# A nanobody against a phenylalanine-rich glycosyltransferase surface

A phenylalanine stood at the centre of the site on this Escherichia coli glycosyltransferase, on a helix crowded with other phenylalanines. Every structure here was modelled, and every statement about binding is a prediction from those models, not a measurement.

Target sequence, possibly only part of the enzyme: MINKTIIFDERPAASVASSFHVAYGIDKNFLFFFFFSITSVLLHNNDVSFVFHVFIDDIPEADIQRLSQLAKSYHTCIQIHLVNCERLK

Starting nanobody: QVQLQESGGGLVQAGGSLRLSCAASGNISRIYLMGWYRQAPGKERELVAGINDDGYAAYADSVKGRFTISRDNAKNTVYLQMNSLKPEDTAVYYCAVFAPTDDDPDLLELYWGQGTQVTVSS

Predicted structure:
Amino acid sequence: MINKTIIFDERPAASVASSFHVAYGIDKNFLFFFFFSITSVLLHNNDVSFVFHVFIDDIPEADIQRLSQLAKSYHTCIQIHLVNCERLK
Amino acid sequence: QVQLQESGGGLVQAGGSLRLSCAASGNISRIYLMGWYRQAPGKERELVAGINDDGYAAYADSVKGRFTISRDNAKNTVYLQMNSLKPEDTAVYYCAVFAPTDDDPDLLELYWGQGTQVTVSS
């Protein structure tokens, strides 16, 4: 089911134990909504620590890099879970 | 610093049309995502439409079929054509872009415009 997990963890160390986990199942053509969505969550909940889980069957290398940059900018954790798309049908 | 210049807001009667524009300028390398949000008084700011650098676009259900987002990558400009406007569309509309910073290319930040008021009268 999950073939690979990529972790970008930029949380302050004090926040790790108290993080709230949020999951998204998305395809590559709509991954850009994830950027808008988590930025809104983070800006409106600046006192809460999050781990964002992205379940996706295919992700372009440029978007992996952009998720790393986003995690750094907002001091959050993003985990990318690469899944088999045929099983999701 | 990225700067966003919004235009096209105003007062319009229900059923009317407006076209919003937002030009990004300043010390930017490349803009990845561009979009429009709106915020009515007492409500959260909500995504209206977004478009990526390949031209894939998506819309909030409440505006689908009435609003069209487009972008001109050469001008770093995003447009929102708003047709069949309803009083419920009354809000401050904000341009938003994701772009790497000039000072640190390892960062990807969301930049906001000042907002433009759209008021739809019945």
């Amino acid at each position: 089911m999950i073939n690979k997990t990529i972790i970008f963890d930029e949380r302050p160390a004090a926040s790790v134990a108290s993080s709230f986990h949020v999951a998204y199942g998305i395809d590559k053509n709509f991954l850009f909504f994830f950027f808008f969505s988590i930025t809104s969550v983070l800006l409106h909940n600046n006192d809460v620590s999050f781990v964002f889980h992205v379940f996706i069957d295919d992700i372009p290398e440029a978007d992996i890099q952009r998720l790393s940059q986003l995690a750094k900018s907002y001091h959050t954790c993003i985990q990318i879970h690469l899944v088999n798309c045929e099983r999701l049908k | 610093q990225v700067q966003l210049q919004e235009s096209g807001g105003g007062l319009v009667q229900a059923g009317g049309s407006l076209r919003l524009s937002c030009a990004a300028s300043g010390n930017i390398s490349r803009i990845y995502l561009m979009g429009w949000y709106r915020q009515a008084p007492g409500k959260e700011r909500e995504l209206v439409a977004g478009i990526n650098d390949d031209g894939y676009a998506a819309y909030a259900d409440s505006v689908k079929g009435r609003f069209t987002i487009s972008r001109d990558n050469a001008k770093n400009t995003v447009y929102l054509q708003m047709n069949s406007l309803k009083p419920e569309d009354t809000a401050v509309y904000y341009c938003a872009v994701f772009a790497p910073t000039d000072d640190d290319p390892d960062l990807l930040e969301l930049y906001w415009g000042q907002g433009t008021q759209v008021t739809v009268s019945s």

Numbering ran sequentially along each chain, without an antibody scheme. The central residue, target Phe36, lay against binder Leu33, Tyr37, Leu47 and Phe98. The binder's CDR2 loop covered target Asn29, Phe30, Phe32 and Phe33, while CDR3 reached a more polar helical stretch running from target Arg66 to Tyr74. Each mutant was made from the incumbent, the best design up to that point, and compared with it.

## CDR3 and CDR2 along the aromatic helix

The first mutant changed binder phenylalanine 98 to aspartate, replacing a CDR3 ring nestled among target Phe35, Phe36, Thr39 and Leu70. This was predicted to impair binding severely, and no reliable pose emerged. A short, charged side chain probably could neither fill the hydrophobic space nor make up for the water it would shed on burial.

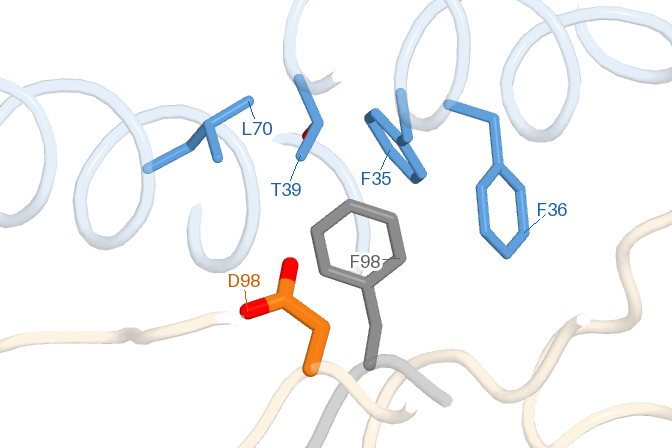
Binder phenylalanine 98 (gray) to aspartate (orange), with target Phe35, Phe36, Thr39 and Leu70 in blue. In every panel, a dashed line is a polar contact in that particular model; a bond that most other predictions lack is treated as absent in the text.

Binder phenylalanine 98 to leucine, in the same hydrophobic cluster, was paired with leucine 110 to methionine. Leu110, also in CDR3, rested on target Thr39 and made a backbone hydrogen bond to target Tyr74. The pair was predicted to impair binding and was dropped. The nanobody could not be placed with confidence. Hydrophobic character alone was apparently insufficient, although either change of shape could have been responsible.

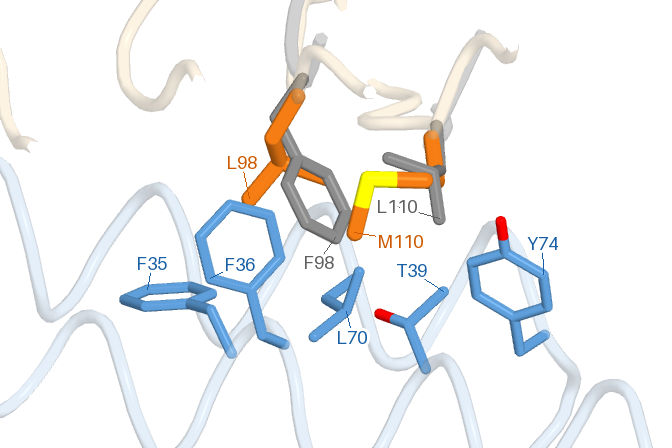
Binder phenylalanine 98 to leucine and leucine 110 to methionine, with target Phe35, Phe36, Thr39, Leu70 and Tyr74.

Another mutant combined binder tyrosine 56 to leucine with leucine 110 to aspartate. Tyr56 in CDR2 lay against target Asn29, and Leu110 met target Thr39 and Tyr74. Predicted binding was greatly impaired, with no dependable pose to inspect. A charge in place of nonpolar packing was a plausible cause, but so was the loss of the tyrosine ring.

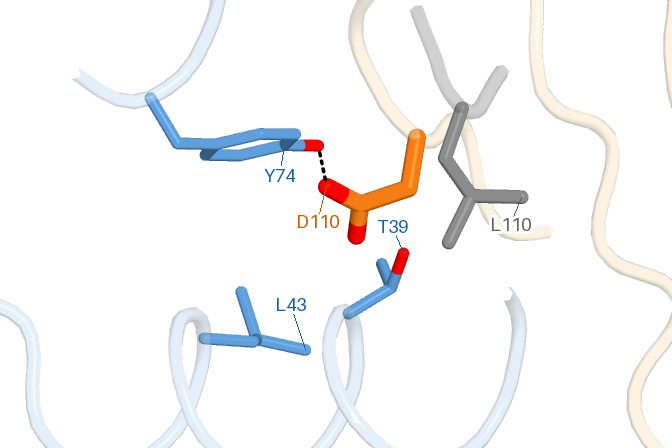
Binder leucine 110 to aspartate, beside target Thr39, Leu43 and Tyr74.

In CDR2, binder glycine 50 to arginine came with tyrosine 56 to tryptophan. Gly50 only grazed target Phe32 and Phe36, while Tyr56 contacted target Asn29. Together the substitutions were predicted to impair binding sharply, so the starting design remained the incumbent. The complex had no well-defined arrangement. Arginine may have forced bulk and charge against the target's rings, though its effect was not separated from tryptophan's.

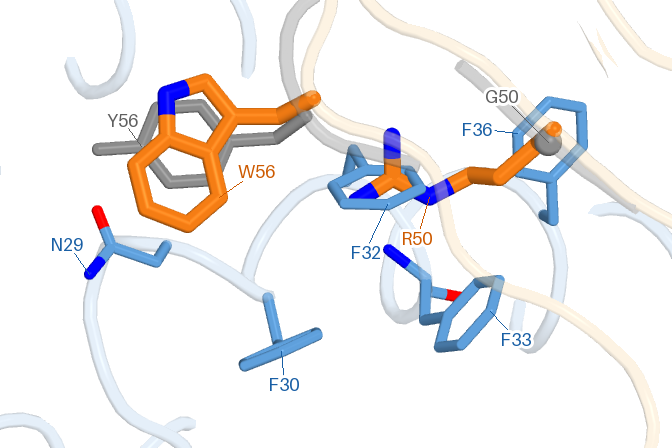
Binder glycine 50 to arginine and tyrosine 56 to tryptophan, laid onto the earlier pose beside target Asn29, Phe30, Phe32, Phe33 and Phe36.

## CDR1 and CDR3 at the polar flank

Binder aspartate 106 to glutamate lengthened a CDR3 side chain that barely reached target Gln69 and Lys72. Predicted binding was essentially unchanged, and the substitution was not kept. Glu106 formed a salt bridge with target Lys72, while binder Ala58 lost its packing on target Phe33. The two may have cancelled, or competition from water may have left the ion pair worth little.

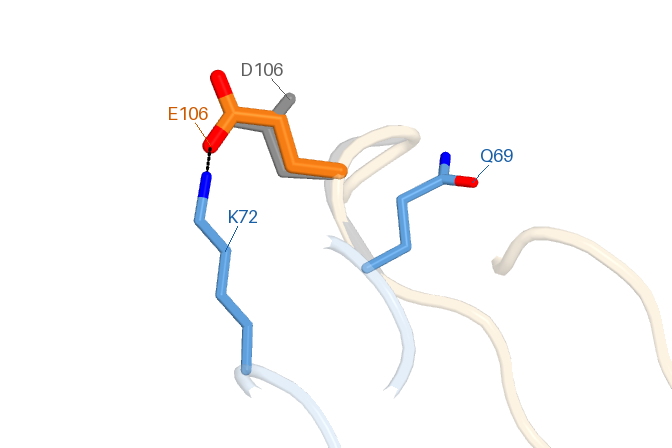
Binder aspartate 106 to glutamate, with target Gln69 and Lys72.

The next mutant carried binder tyrosine 32 to glutamate and tyrosine 56 to methionine. Tyr32 in CDR1 leaned on target Phe35 and Arg66 and hydrogen-bonded to target Asp63; Tyr56 touched target Asn29. The combination was predicted to impair binding heavily and gave no trustworthy pose. Repulsion between the glutamate and target Asp63 was possible, but the binder had also given up both rings at once.

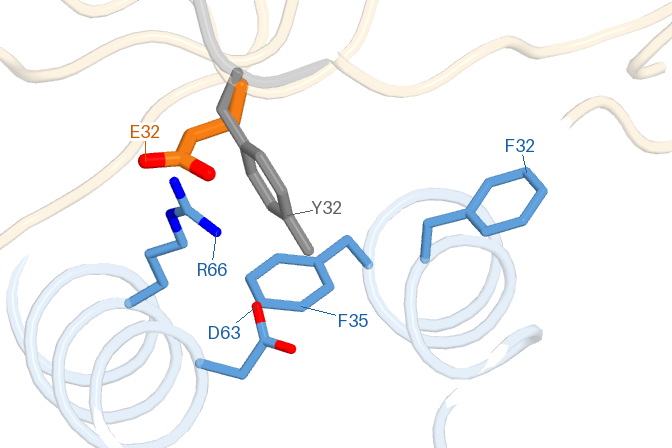
Binder tyrosine 32 to glutamate, laid onto the earlier pose beside target Phe32, Phe35, Asp63 and Arg66.

Binder leucine 107 to isoleucine moved the branch point of a CDR3 side chain lying against target Lys72 and Ser73. The change was predicted to impair binding. Ile107 merely brushed target Gln69. Binder Trp112 gained packing on target Leu43, but binder Asp53 lost its salt bridge to target Arg66, and binder Phe98 and Leu110 lost their respective contacts with target Thr39 and Tyr74. Branching nearer the backbone probably shifted the loop.

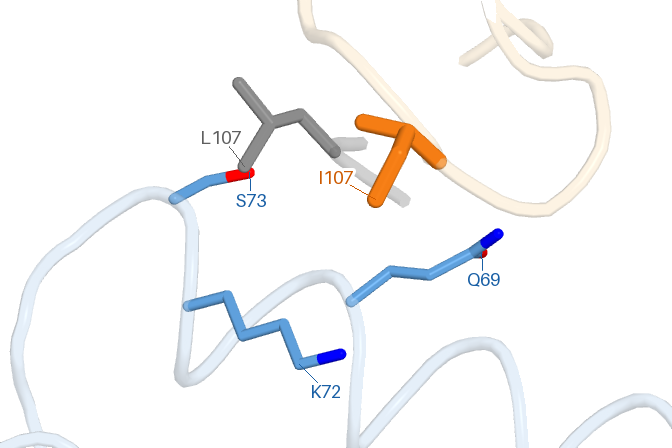
Binder leucine 107 to isoleucine, with target Gln69, Lys72 and Ser73.

Binder tyrosine 32 to asparagine replaced the residue contacting target Phe35, Asp63 and Arg66 with a small, neutral amide. Binding was predicted to stay about level, and the incumbent stood. Asn32 scarcely touched target Arg66. The binder's Asp53 salt bridge and Leu110 backbone hydrogen bond disappeared, while Leu110 gained packing on target Phe36. The Tyr32 ring thus seemed dispensable, suggesting that the earlier double mutant suffered from its added charge or its methionine.

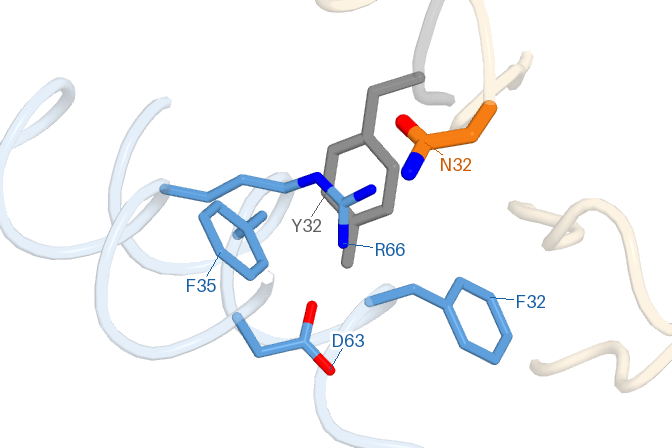
Binder tyrosine 32 to asparagine, with target Phe32, Phe35, Asp63 and Arg66.

Binder leucine 110 to valine shortened the residue that rested on target Thr39 and hydrogen-bonded to target Tyr74. This mutant was predicted to improve binding and became the incumbent. Val110 made only glancing contact with those residues, and binder Phe98 left target Thr39. However, binder Trp112 settled on Thr39, binder Leu108 met target Leu70, and binder Glu44 hydrogen-bonded to target His44. The smaller side chain may have let the surrounding surface seat more closely.

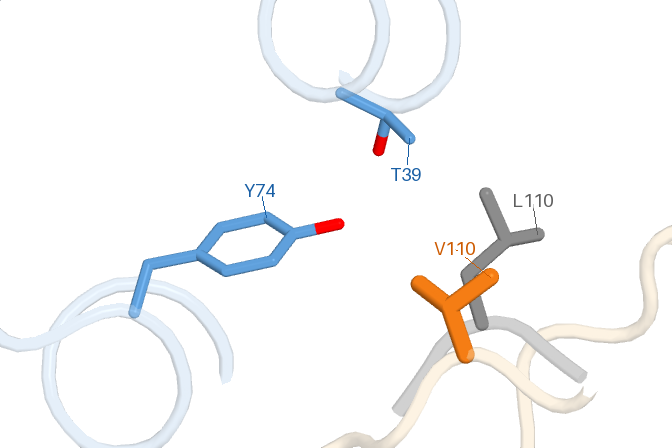
Binder leucine 110 to valine, with target Thr39 and Tyr74.

## The face opposite the phenylalanine cluster

With Val110 in place, binder glycine 35 to isoleucine added a branched side chain at a CDR1 position that lightly touched target Phe36. It was predicted to impair binding drastically. No convincing pose was found. Although isoleucine suits aromatic neighbours chemically, there was probably too little room for it.

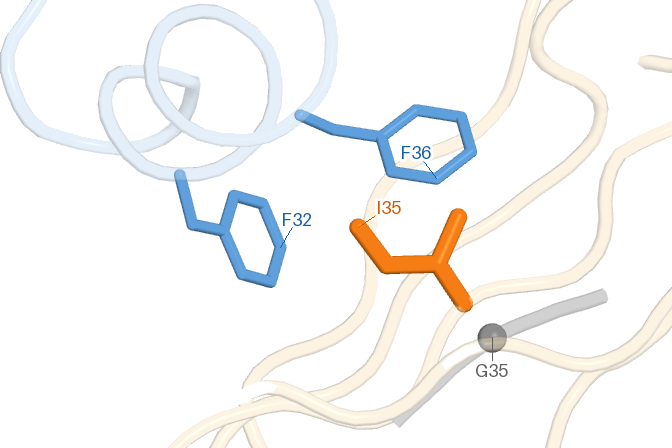
Binder glycine 35 to isoleucine, with target Phe32 and Phe36.

Binder glycine 50 to aspartate introduced an acid where the glycine had skimmed target Phe32 and Phe36. The prediction was for severely impaired binding, and the nanobody's placement was uncertain. Like arginine before it, aspartate may have occupied space needed by the target's rings, with a further cost for burying charge.

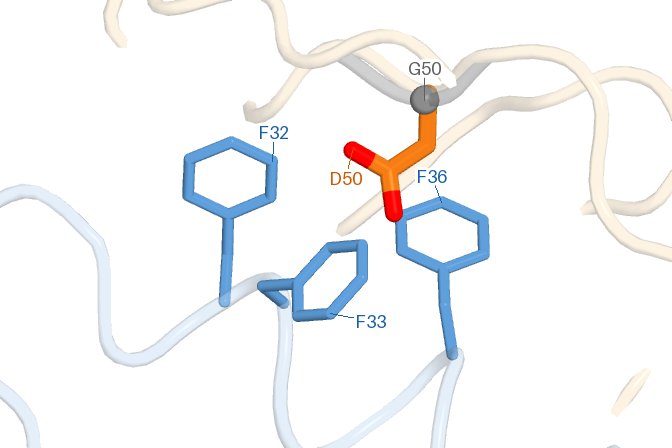
Binder glycine 50 to aspartate, laid onto the earlier pose beside target Phe32, Phe33 and Phe36.

Binder asparagine 52 to glutamine added a methylene to a CDR2 side chain that sat against target Phe32. This substitution was predicted to impair binding greatly. Without a reliable pose, contacts could not explain the result, but because the amide was retained, a tight limit on length seemed likely.

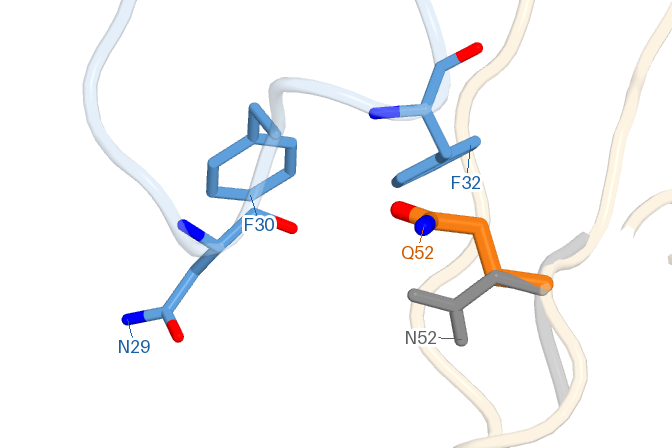
Binder asparagine 52 to glutamine, laid onto the earlier pose beside target Asn29, Phe30 and Phe32.

Binder glycine 50 to tyrosine placed an aromatic ring at the position bordering target Phe32 and Phe36. A large impairment of binding was predicted, and the model offered no settled complex. Since tyrosine is uncharged and can stack with phenylalanine, crowding looked a better explanation at this position than charge alone.

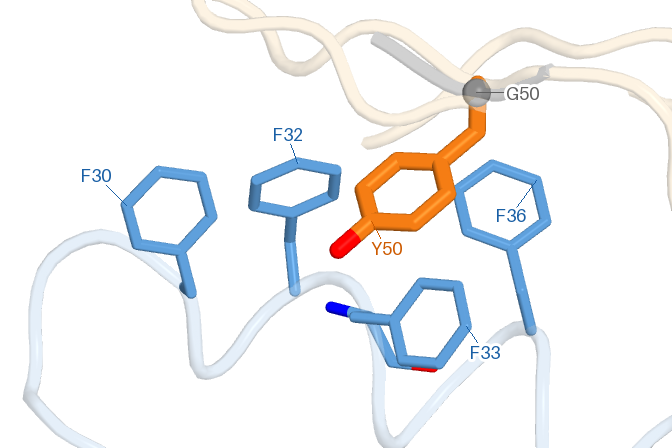
Binder glycine 50 to tyrosine, laid onto the earlier pose beside target Phe30, Phe32, Phe33 and Phe36.

Binder glycine 50 to threonine and alanine 58 to serine brought small hydroxyl-bearing side chains into CDR2. Gly50 was in faint contact with target Phe32 and Phe36, and Ala58 packed against target Phe32 and Phe33. The mutant was predicted to impair binding strongly and lacked a credible pose. Crowding by threonine would fit the other substitutions at Gly50, although serine's polarity could also have contributed.

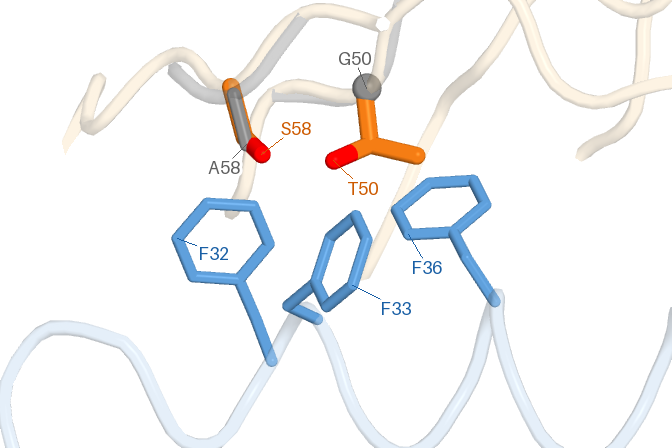
Binder glycine 50 to threonine and alanine 58 to serine, laid onto the earlier pose beside target Phe32, Phe33 and Phe36.

Binder glycine 50 to proline put a compact, nonpolar ring at the same light contact with target Phe32 and Phe36. Predicted binding was badly impaired, leaving the Val110 design as the incumbent. Pro50 did pack against both rings, but binder Ala58 parted from target Phe33, and binder Glu44 lost its hydrogen bond to target His44. Even this side chain may have propped the surfaces apart, and proline could also have strained the backbone.

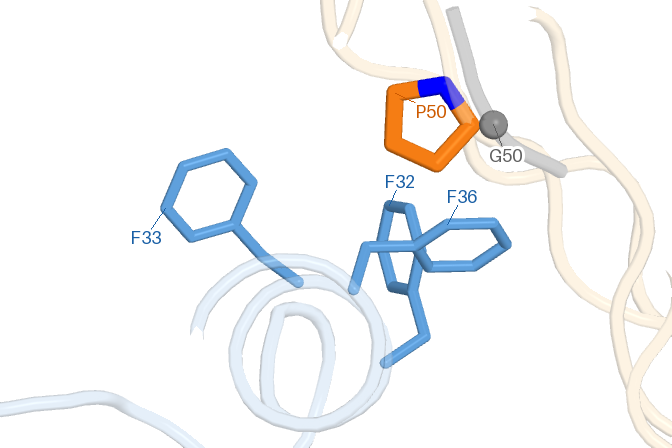
Binder glycine 50 to proline, with target Phe32 and Phe36.

Binder alanine 58 to histidine exchanged the methyl group lying on target Phe32 and Phe33 for an imidazole. The substitution was predicted to improve binding and joined Val110 in the incumbent. His58 kept the same partners, probably offering them a broader surface for aromatic packing. Across the interface, binder Leu108 gained a backbone-to-backbone hydrogen bond with target Gln69, and binder Val110 came to rest on target Tyr74.

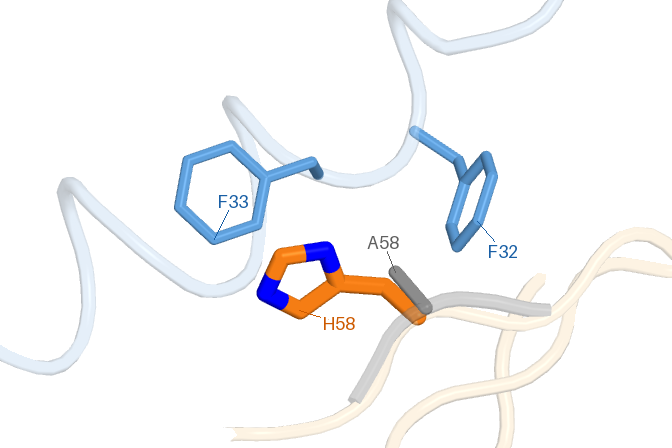
Binder alanine 58 to histidine, with target Phe32 and Phe33.

## The edges of CDR2 and CDR3

Binder alanine 57 to tyrosine was combined with proline 105 to aspartate. Ala57 in CDR2 hardly touched target Phe32, and Pro105 in CDR3 made a backbone hydrogen bond to target Gln69. The pair was predicted to improve binding, and both were carried forward. Tyr57 only brushed target Phe30 and Phe32, while Asp105 had no persistent target contact. These contacts did not explain the gain, and neither substitution could be credited alone.

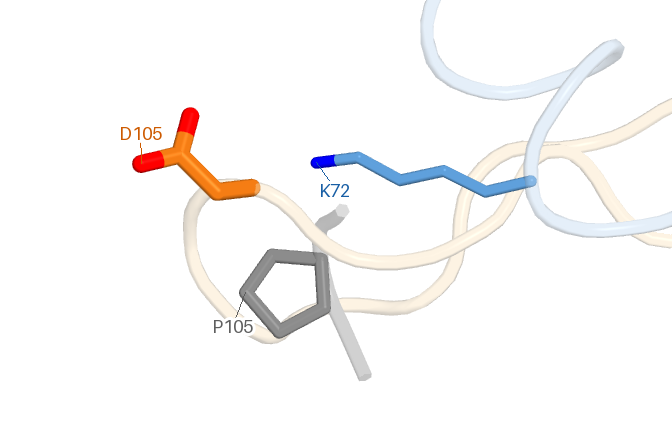
Binder proline 105 to aspartate near target Lys72, with the old binder laid onto the new pose.

## The whole interface

The best design carried alanine 57 to tyrosine, alanine 58 to histidine, proline 105 to aspartate and leucine 110 to valine. Together they were predicted to improve binding greatly over the start, and the interface was modelled with confidence.

Final nanobody: QVQLQESGGGLVQAGGSLRLSCAASGNISRIYLMGWYRQAPGKERELVAGINDDGYYHYADSVKGRFTISRDNAKNTVYLQMNSLKPEDTAVYYCAVFAPTDDDDDLLEVYWGQGTQVTVSS

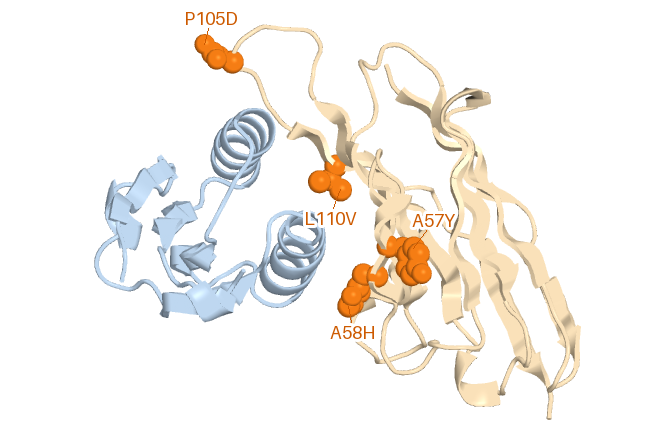
The final complex, with the target pale blue, the binder pale orange and the side chains that differ from the start as orange spheres.

The predictions favored a close-fitting hydrophobic and aromatic surface over target Phe32, Phe33, Phe35 and Phe36, supplied by binder Leu33, Tyr37, Leu47, Tyr56, His58 and Phe98. They supported keeping phenylalanine at binder position 98 and preferred histidine to alanine at 58. Every mutant lacking Tyr56 fared much worse, though each carried a second substitution. Beside these large residues the target seemed to need clearance, provided by binder Gly35, Gly50 and the short amide of Asn52.

Along target Gln69 to Tyr74, the favored binder presented leucines at 107 and 108 and the smaller valine at 110, with framework Trp112 covering nearby target Thr39 and Leu43. Polar links joined binder Glu44 and Arg45 to target His44, and binder Asp53 to target Arg66. Binder position 32 tolerated asparagine, and an extra salt bridge from position 106 brought no net predicted gain. The predictions argued against charge facing the phenylalanine cluster, isoleucine at binder position 107, a longer amide at 52, and filling the space beside either glycine merely because it made little contact.